Nanobody variants against bacterial DNA polymerase III subunit epsilon

Target sequence: MIDTYVAIDLETTGTNPAEDRIIEVGAAKVECGRVVSTFSTFVNPQISISPRITSLTGITDEDVAGAPVIADIIADMIAYTKDVPILGHNVIFDYSFIKKAAANSKLEYAKEGIDTLKIAQRILPDVPHKNLPALCEHFKIDPGKSHRALDDAISASKLYYALYAVNPEDEMFNKAMVLNYSVKKDSPITPAQKKYLTALAQYHNVAVTVPIDSMTKSQASRMIDGIIGQYGRIPVY

Starting nanobody (VHH) sequence: QVQLQESGGGLVQPGGSLRLSCAASGTLVRENIMGWYRQAPGKERELVASIYPSGLPVYAESVEGRFTISRDNVKNTLYLQMNSLKPEDTAMYYCRDEDTDSWGQGTQVTVSS

In silico complex, binder last:
């Protein structure tokens, strides 16, 4: 089995690496099944964190206010993962955010990955829920006591060995796969989003300081969700 | 040529503290990944802590919460503050410039009652 890697997990403002931003990094360098070091930090996304994201992650604007911005640390993240594959649960999402951040800083990033979700899908076809919390419960893995991203990175590493113990002869444990993400820009704001955002801002008397016509689809969605979360929907009569 | 000179080691009781220093020349501690490693008798050299160019630290799990890596970019010096020392921390401690793979000669830390 591959037993030298960096386990990594990110917390983000959403699921779209083109428009959403990293707010926490947790990484653990593993050698021969042992965590030998950790890399952990909050990241200042330079935008407000929505109440939905705070509910999911426990991370507030106050938690990230004093943290470095991604441009200050992306080179260090790349260096920390050098020469070994990365490991994570659905690791393509973490890779995609890192590759986008690297591209924004004119840095190259290309990695092989070990995806514990894909391994679980192959090894445990009859287990109905394969998200990280469900699999940790299935294997009695302690989800941790500290930073959420770092705890999840370590949990994914423990899950990898638990999956190995189920079927140690599977060849999937002997290979890391090339991770692919093409850096792309999000689509422009749609006419429907523009109409709805304009109506929502006018109804609640909220100033929109970014030109609406210059927004992306994801920026508009986040602003709409933020206004609804703080002020409510426009009532339907 | 990179030269690294450690100092600040010694004998200390369990629960005590020490601060190690590493004076660097021929390299800039602010620009390279700088680290502290240790080697106990009969064991392999292991990472204790590193500091990355952004200032972000990396710690071995065994020392997290007890040790603090830092640097003084003006003095070009790397530090390791070691608190709550245990007998298991007894080792020769080495400064390393990871980008050039350069090592100091080491400073002995002994934790004994």
């Amino acid at each position: 089995m591959i037993d030298t890697y960096v386990a990594i997990d990110l917390e983000t403002t959403g699921t779209n690496p083109a428009e959403d931003r990293i707010i926490e990094v947790g990484a653990a360098k593993v050698e021969c099944g042992r965590v030998v070091s950790t890399f952990s930090t909050f990241v200042n996304p330079q935008i407000s964190i929505s109440p939905r994201i705070t509910s999911l992650t426990g991370i507030t604007d106050e938690d990230v206010a004093g943290a470095p911005v991604i441009a200050d640390i992306i080179a260090d993240m790349i260096a920390y993962t050098k020469d070994v594959p990365i490991l994570g649960h659905n690791v393509i999402f973490d890779y995609s955010f890192i590759k986008k951040a690297a591209a924004n800083s004119k840095l190259e990033y290309a990695k092989e990955g070990i995806d514990t979700l894909k391994i679980a899908q192959r090894i445990l076809p009859d287990v109905p829920h394969k998200n990280l919390p469900a699999l940790c419960e299935h294997f009695k893995i302690d989800p941790g006591k500290s930073h959420r991203a770092l705890d999840d990175a370590i949990s994914a590493s423990k899950l990898y060995y638990a999956l190995y113990a189920v079927n140690p002869e599977d060849e999937m444990f002997n290979k890391a796969m090339v991770l692919n993400y093409s850096v792309k820009k999000d689509s422009p704001i749609t006419p429907a989003q523009k109409k709805y955002l304009t109506a929502l801002a006018q109804y609640h008397n909220v100033a929109v300081t970014v030109p609406i016509d210059s927004m992306t689809k994801s920026q508009a969605s986040r602003m709409i969700d933020g206004i609804i979360g703080q002020y409510g929907r426009i009532p339907v009569y | 040529q990179v030269q690294l000179q450690e100092s600040g080691g010694g004998l200390v009781q369990p629960g005590g503290s020490l601060r190690l220093s590493c004076a660097a020349s021929g390299t800039l501690v602010r620009e390279n990944i700088m680290g502290w490693y240790r080697q106990a008798p009969g064991k392999e050299r292991e990472l204790v802590a590193s500091i990355y160019p952004s200032g972000l630290p990396v710690y071995a799990e065994s020392v997290e919460g007890r040790f603090t890596i830092s640097r003084d970019n003006v003095k070009n010096t790397l530090y390791l503050q070691m608190n709550s020392l245990k007998p298991e921390d007894t080792a020769m401690y080495y400064c390393r410039d990871e980008d050039t793979d350069s090592w100091g000669q080491g400073t002995q830390v002994t934790v004994s009652s």

The site on the epsilon subunit lay where a strand, carrying target T38, F39 and T41, met a helix, carrying target I73, D76, A79 and Y80. The starting nanobody engaged it mainly through CDR2. Binder Y52 rested against target D76, A79 and Y80, while binder S54 touched target I73 and hydrogen-bonded to target D76 through both backbone and side chain. Binder L56 lay against target F39, T41 and I73, and binder V58 against target F39 and Y80. Target T38 made a backbone-to-backbone hydrogen bond with binder Y59 and also hydrogen-bonded to E64 in the binder's framework.

Residues are numbered sequentially along each chain, not by an antibody scheme. Every structure here, and every gain, loss or lack of change, was estimated by computation rather than measured. Each variant was made from, and compared with, the current lead, meaning the best design up to that point.

1. P53L, in CDR2, improved predicted binding. Binder P53 had only grazed target D76, whereas L53 made a backbone hydrogen bond to it. Proline has no backbone NH to donate and restricts the shape of a loop, so its removal may have helped CDR2 engage the aspartate in this setting. Elsewhere, binder E61 came to rest against target V35, and the backbone hydrogen bond between binder Y59 and target T38 was lost, so the gain could not be tied to a single contact. This variant became the current lead.

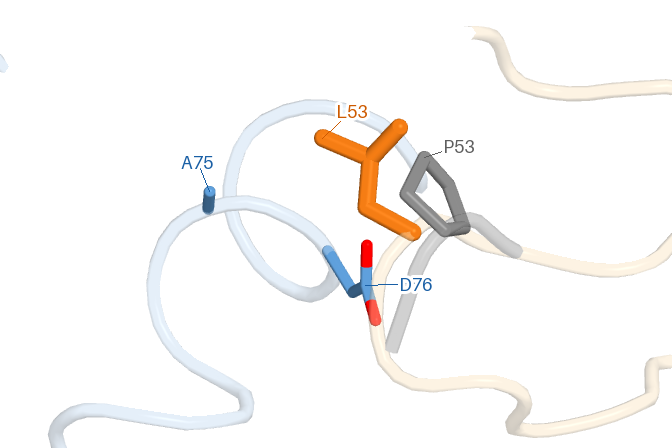
The P53L swap beside target A75 and D76, with the old side chain in gray, the new one in orange and target residues in blue. Throughout, dashed lines are the polar contacts of just the one model drawn; a bond that most other predictions lack is treated as absent in the text.

2. L53E made the nanobody far less likely to bind, by the model. Binder L53 had hydrogen-bonded to target D76 through its backbone, but the glutamate variant could not be placed reliably on the target. Glutamate can offer the same backbone bond, which pointed to the side chain as the problem. A plausible cause was repulsion between its negative charge and that of target D76. The current lead kept L53.

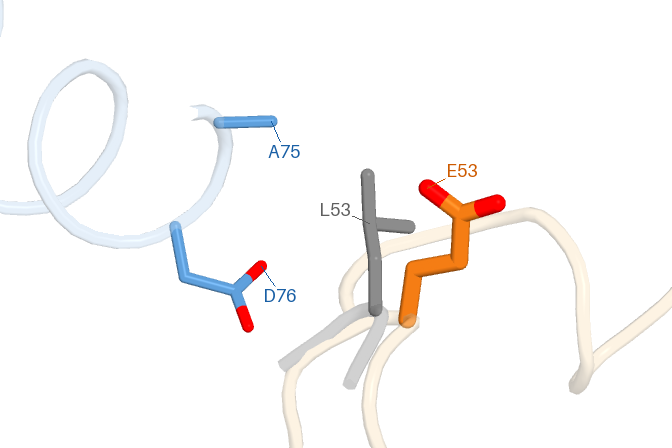
L53E laid onto the earlier design's pose, with target A75 and D76.

3. With Y52F, in CDR2, predicted binding was sharply reduced. Binder Y52 had lain across target D76, A79 and Y80 on the helix, and no dependable complex emerged with phenylalanine. The swap kept the aromatic ring and removed only the hydroxyl, suggesting that a ring alone was not enough. No hydrogen bond had been identified for that hydroxyl, however, so the contacts did not explain the size of the loss. The swap was dropped.

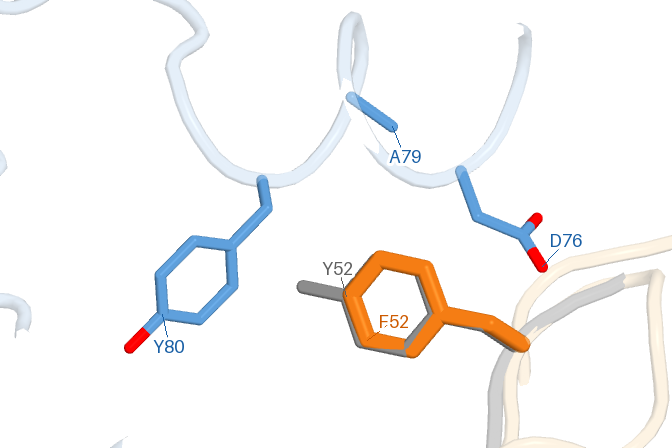
Y52F, shown with target D76, A79 and Y80.

4. Y52K also greatly reduced predicted binding. Without the tyrosine against target D76, A79 and Y80, the model found no convincing bound arrangement. Lysine could in principle pair with the aspartate, but its thin, flexible chain was probably a poor substitute for a broad ring with a polar tip. A nearby opposite charge did not by itself make this a good place for a basic residue, and binder Y52 stayed.

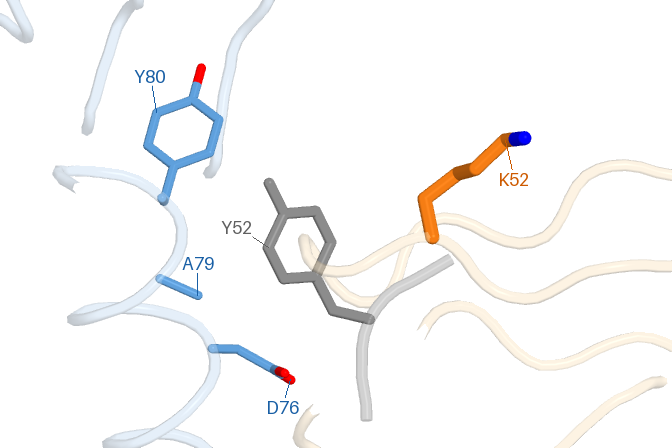
Y52K next to target D76, A79 and Y80.

5. Y59L, at the end of CDR2, left predicted binding essentially unchanged. Binder Y59 had made only glancing contact with target V36, S37 and T38, while L59 regained the backbone-to-backbone hydrogen bond with target T38 seen in the starting design. Such a bond needs no particular side chain, and its return brought no clear benefit. The tyrosine ring seemed to matter little here, in contrast to the one at binder position 52. The current lead retained Y59.

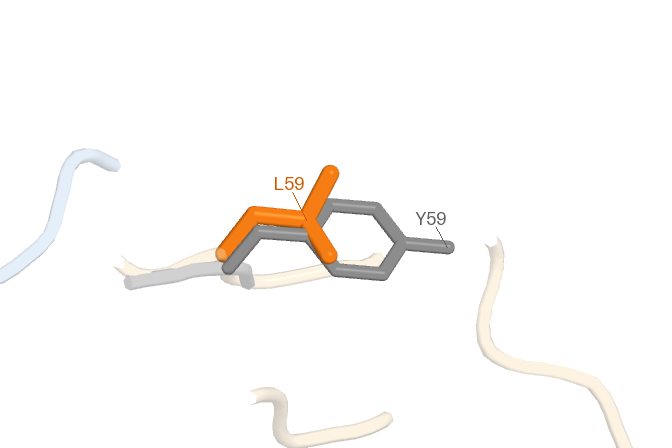
Y59L, with no target residue close enough to be drawn.

6. L53I and S54A together left the design much less likely to bind, by the model. Both original binder residues had made backbone hydrogen bonds to target D76, and S54 had bonded to it through its side chain as well. The variant had no reliable docked position. Alanine removed the serine hydroxyl, and isoleucine, which branches close to the backbone, may have altered the loop's shape. Either swap or both could have been responsible, and neither was kept.

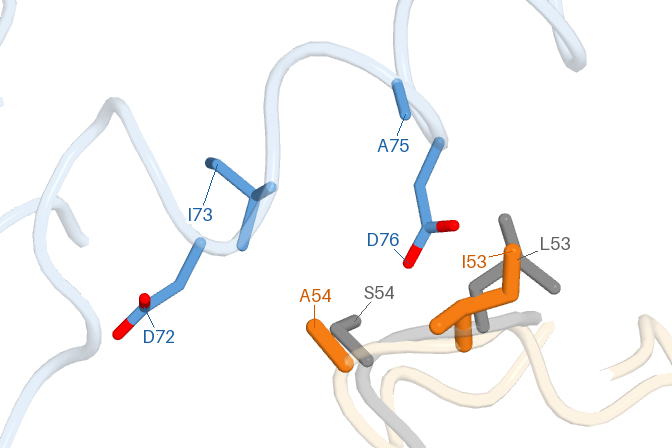
L53I and S54A, with target D72, I73, A75 and D76.

7. I33F, in CDR1, reduced predicted binding by a wide margin. Binder I33 had only brushed target A79, yet with phenylalanine there the model could not settle on a complex. So slight a contact did not account for the result. One possibility was that the larger ring crowded the target helix or the neighbouring CDR2 loop, since a light contact need not mean there is room to spare. The current lead kept I33.

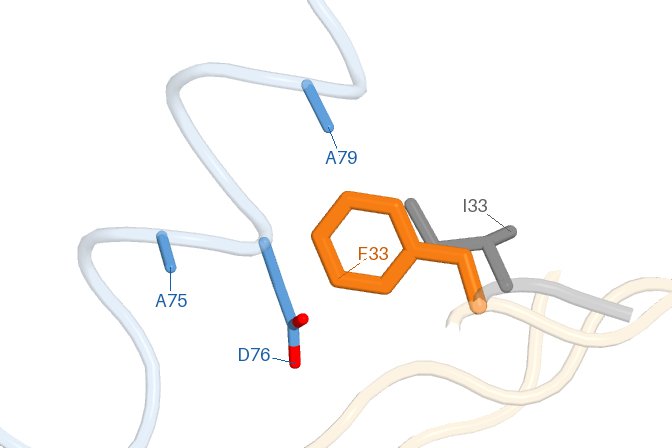
I33F near target A75, D76 and A79.

8. Combining Y52N with V58Y, both in CDR2, strongly reduced predicted binding. Binder Y52 had covered target D76, A79 and Y80, and binder V58 had sat against target F39 and Y80, so both met the same target tyrosine. No trustworthy structure was obtained for the new pair. Asparagine probably offered too little surface at one position, and tyrosine may have been too bulky at the other, but their effects could not be separated. Both swaps were discarded.

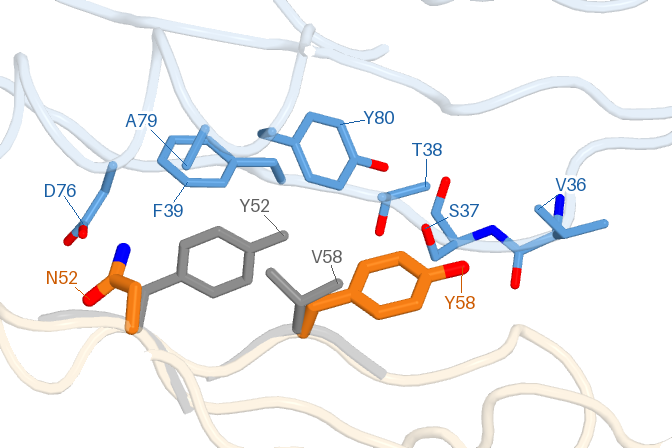
Y52N and V58Y superimposed on the earlier design's pose, with target residues including F39, D76, A79 and Y80.

9. The variant carrying I33A and Y52R was far less likely to bind, by the model. In the current lead, binder I33 had skimmed target A79, which binder Y52 contacted along with target D76 and Y80. After the swaps, the nanobody's position on the target was uncertain. Shortening one side chain and replacing the other with a charged one may have stripped the cover from this part of the helix. Neither swap was tested alone, and neither was carried forward.

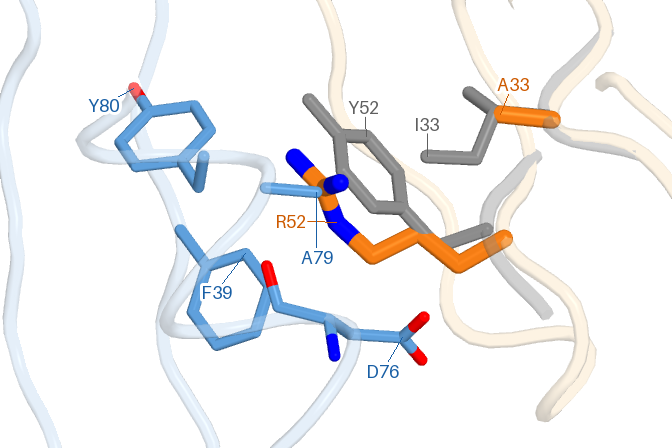
I33A and Y52R laid onto the earlier design's pose, with target F39, D76, A79 and Y80.

10. Pairing Y52F with V58T greatly reduced predicted binding. The model gave no credible complex to compare with the old contacts, in which binder Y52 met the target helix and binder V58 met target F39 and Y80. Threonine is close to valine in shape but would bring a hydroxyl to that aromatic patch. Because Y52F alone had already caused a large loss, the variant said little about V58T itself. The current lead stood.

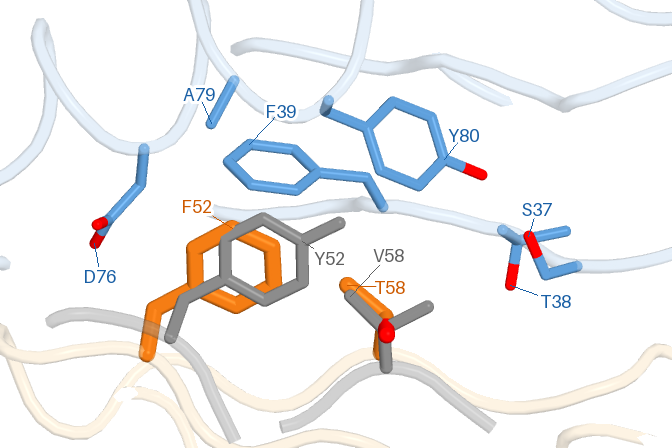
Y52F and V58T, with target S37, T38, F39, D76, A79 and Y80.

11. With S54R, in CDR2, predicted binding was improved. Binder S54 had hydrogen-bonded to target D76 through backbone and side chain. R54 kept the backbone bond, lay along target D72 and D76, and formed a salt bridge with D72. Its length and positive charge appeared to suit these aspartates, about one helical turn apart. The backbones of binder G55 and L56 also gained hydrogen bonds to target D76, and L56 traded its contact with target T41 for one with D76. The serine hydroxyl was thus replaceable, at least by a residue that brought other interactions. This variant, carrying P53L and S54R, became the current lead.

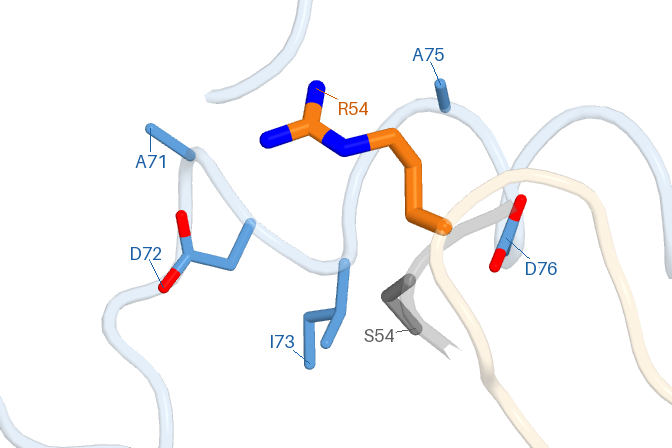
S54R alongside target A71, D72, I73, A75 and D76.

12. L53P and P57L, both in CDR2, together made the nanobody much more likely to bind, by the model. Restoring binder P53 gave up that position's backbone hydrogen bond to target D76 and left only a faint contact. Binder P57 had grazed target F39, and L57 grazed both T38 and F39. Meanwhile, binder R54 gained a hydrogen bond to the backbone of target D72. These modest changes did not fully explain so large a gain. Moving the proline may have favored a loop shape that presented R54 better, which would fit leucine having been preferred at position 53 while serine was its neighbour. Neither swap was isolated in this background, and both passed into the current lead.

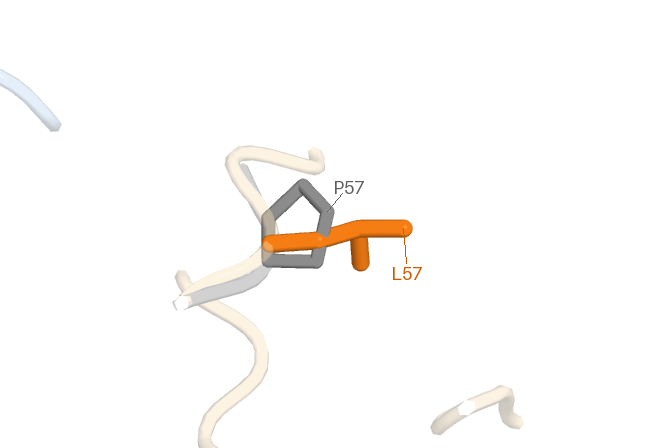
P57L, with no target residue near enough to be shown.

13. Y52H sharply reduced predicted binding. Binder Y52 had still rested on target D76, A79 and Y80, and the histidine variant yielded no well-defined complex. Histidine is both aromatic and able to hydrogen-bond, but it is smaller than tyrosine and probably could not match its reach. The gains elsewhere in CDR2 had apparently not made the tyrosine dispensable, and it was retained.

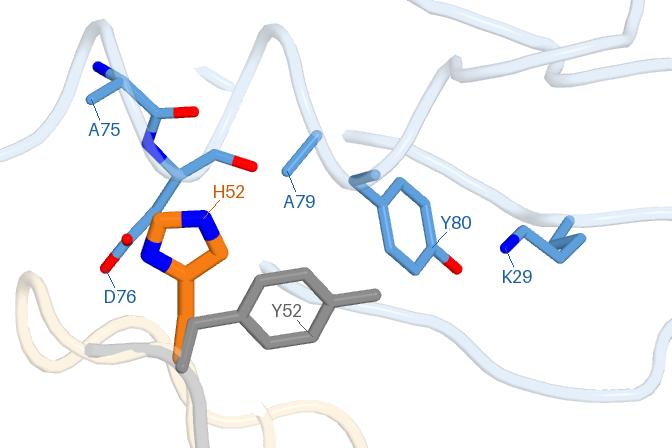
Y52H overlaid on the earlier design's pose, with target K29, A75, D76, A79 and Y80.

14. With Y52R and V58Y, the design was far less likely to bind, by the model. The swaps replaced binder Y52 on target D76, A79 and Y80 and binder V58 on target F39 and Y80, and no reliable arrangement took their place. Each swap had appeared in an earlier unfavorable pair, but never alone. Losing Y52 was probably sufficient to explain the result, leaving the effect of V58Y unresolved. Neither swap was adopted.

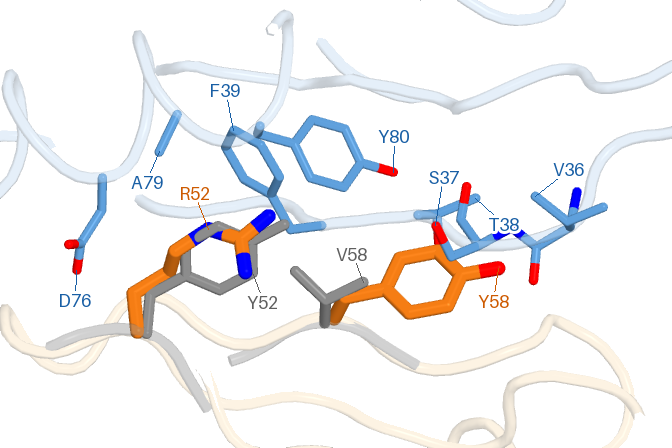
Y52R and V58Y laid onto the earlier design's pose, with target residues including T38, F39, D76 and Y80.

15. Y52A left predicted binding greatly reduced. The side chain that had spanned target D76, A79 and Y80 was cut back to a methyl group, and the model could no longer place the nanobody with confidence. Alanine adds neither bulk nor charge, so the loss most likely reflected what the tyrosine had contributed rather than a new clash. The current lead was kept.

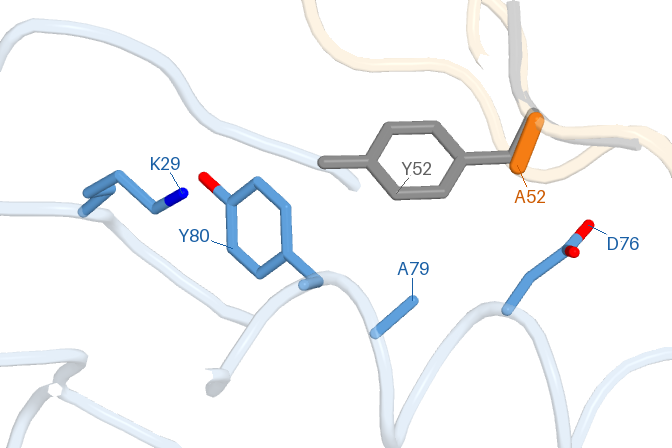
Y52A superimposed on the earlier design's pose, with target K29, D76, A79 and Y80.

The best design overall was variant 12. It differed from the start only by S54R and P57L, since position 53 had returned to proline. Its predicted binding was greatly improved over the starting nanobody, and its interface was modelled with confidence.

Final sequence: QVQLQESGGGLVQPGGSLRLSCAASGTLVRENIMGWYRQAPGKERELVASIYPRGLLVYAESVEGRFTISRDNVKNTLYLQMNSLKPEDTAMYYCRDEDTDSWGQGTQVTVSS

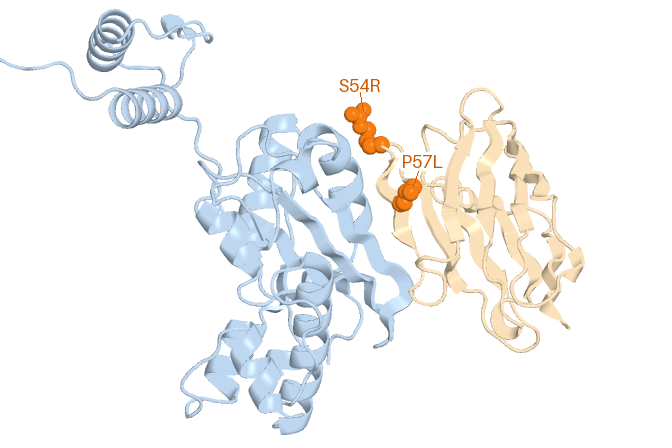
The whole final complex, with the target in pale blue, the binder in pale orange and the side chains that differ from the start as orange spheres.

The predictions favored a binder whose CDR2 covered both the acidic helix and the adjoining aromatic patch of the target. At binder position 52 they favored tyrosine, lying on target D76, A79 and Y80. At position 54 they favored a long, positive arginine reaching target D72, with the backbones of binder R54, G55 and L56 hydrogen-bonding to target D76. Aliphatic binder L56 and V58 covered target F39, with V58 also meeting target Y80, although L56 was never varied and V58 never varied alone. Along the strand, binder E61 lay against target V35 and T38, and binder position 59 bonded to T38 through its backbone, tolerating tyrosine or leucine. With R54 present, the binder's P53 and L57 were favored as a pair.

The predictions argued against every replacement tried for binder Y52, even phenylalanine, against glutamate at binder position 53 near target D76, and against a bulky ring at binder position 33. The combination of L53I and S54A was also disfavored.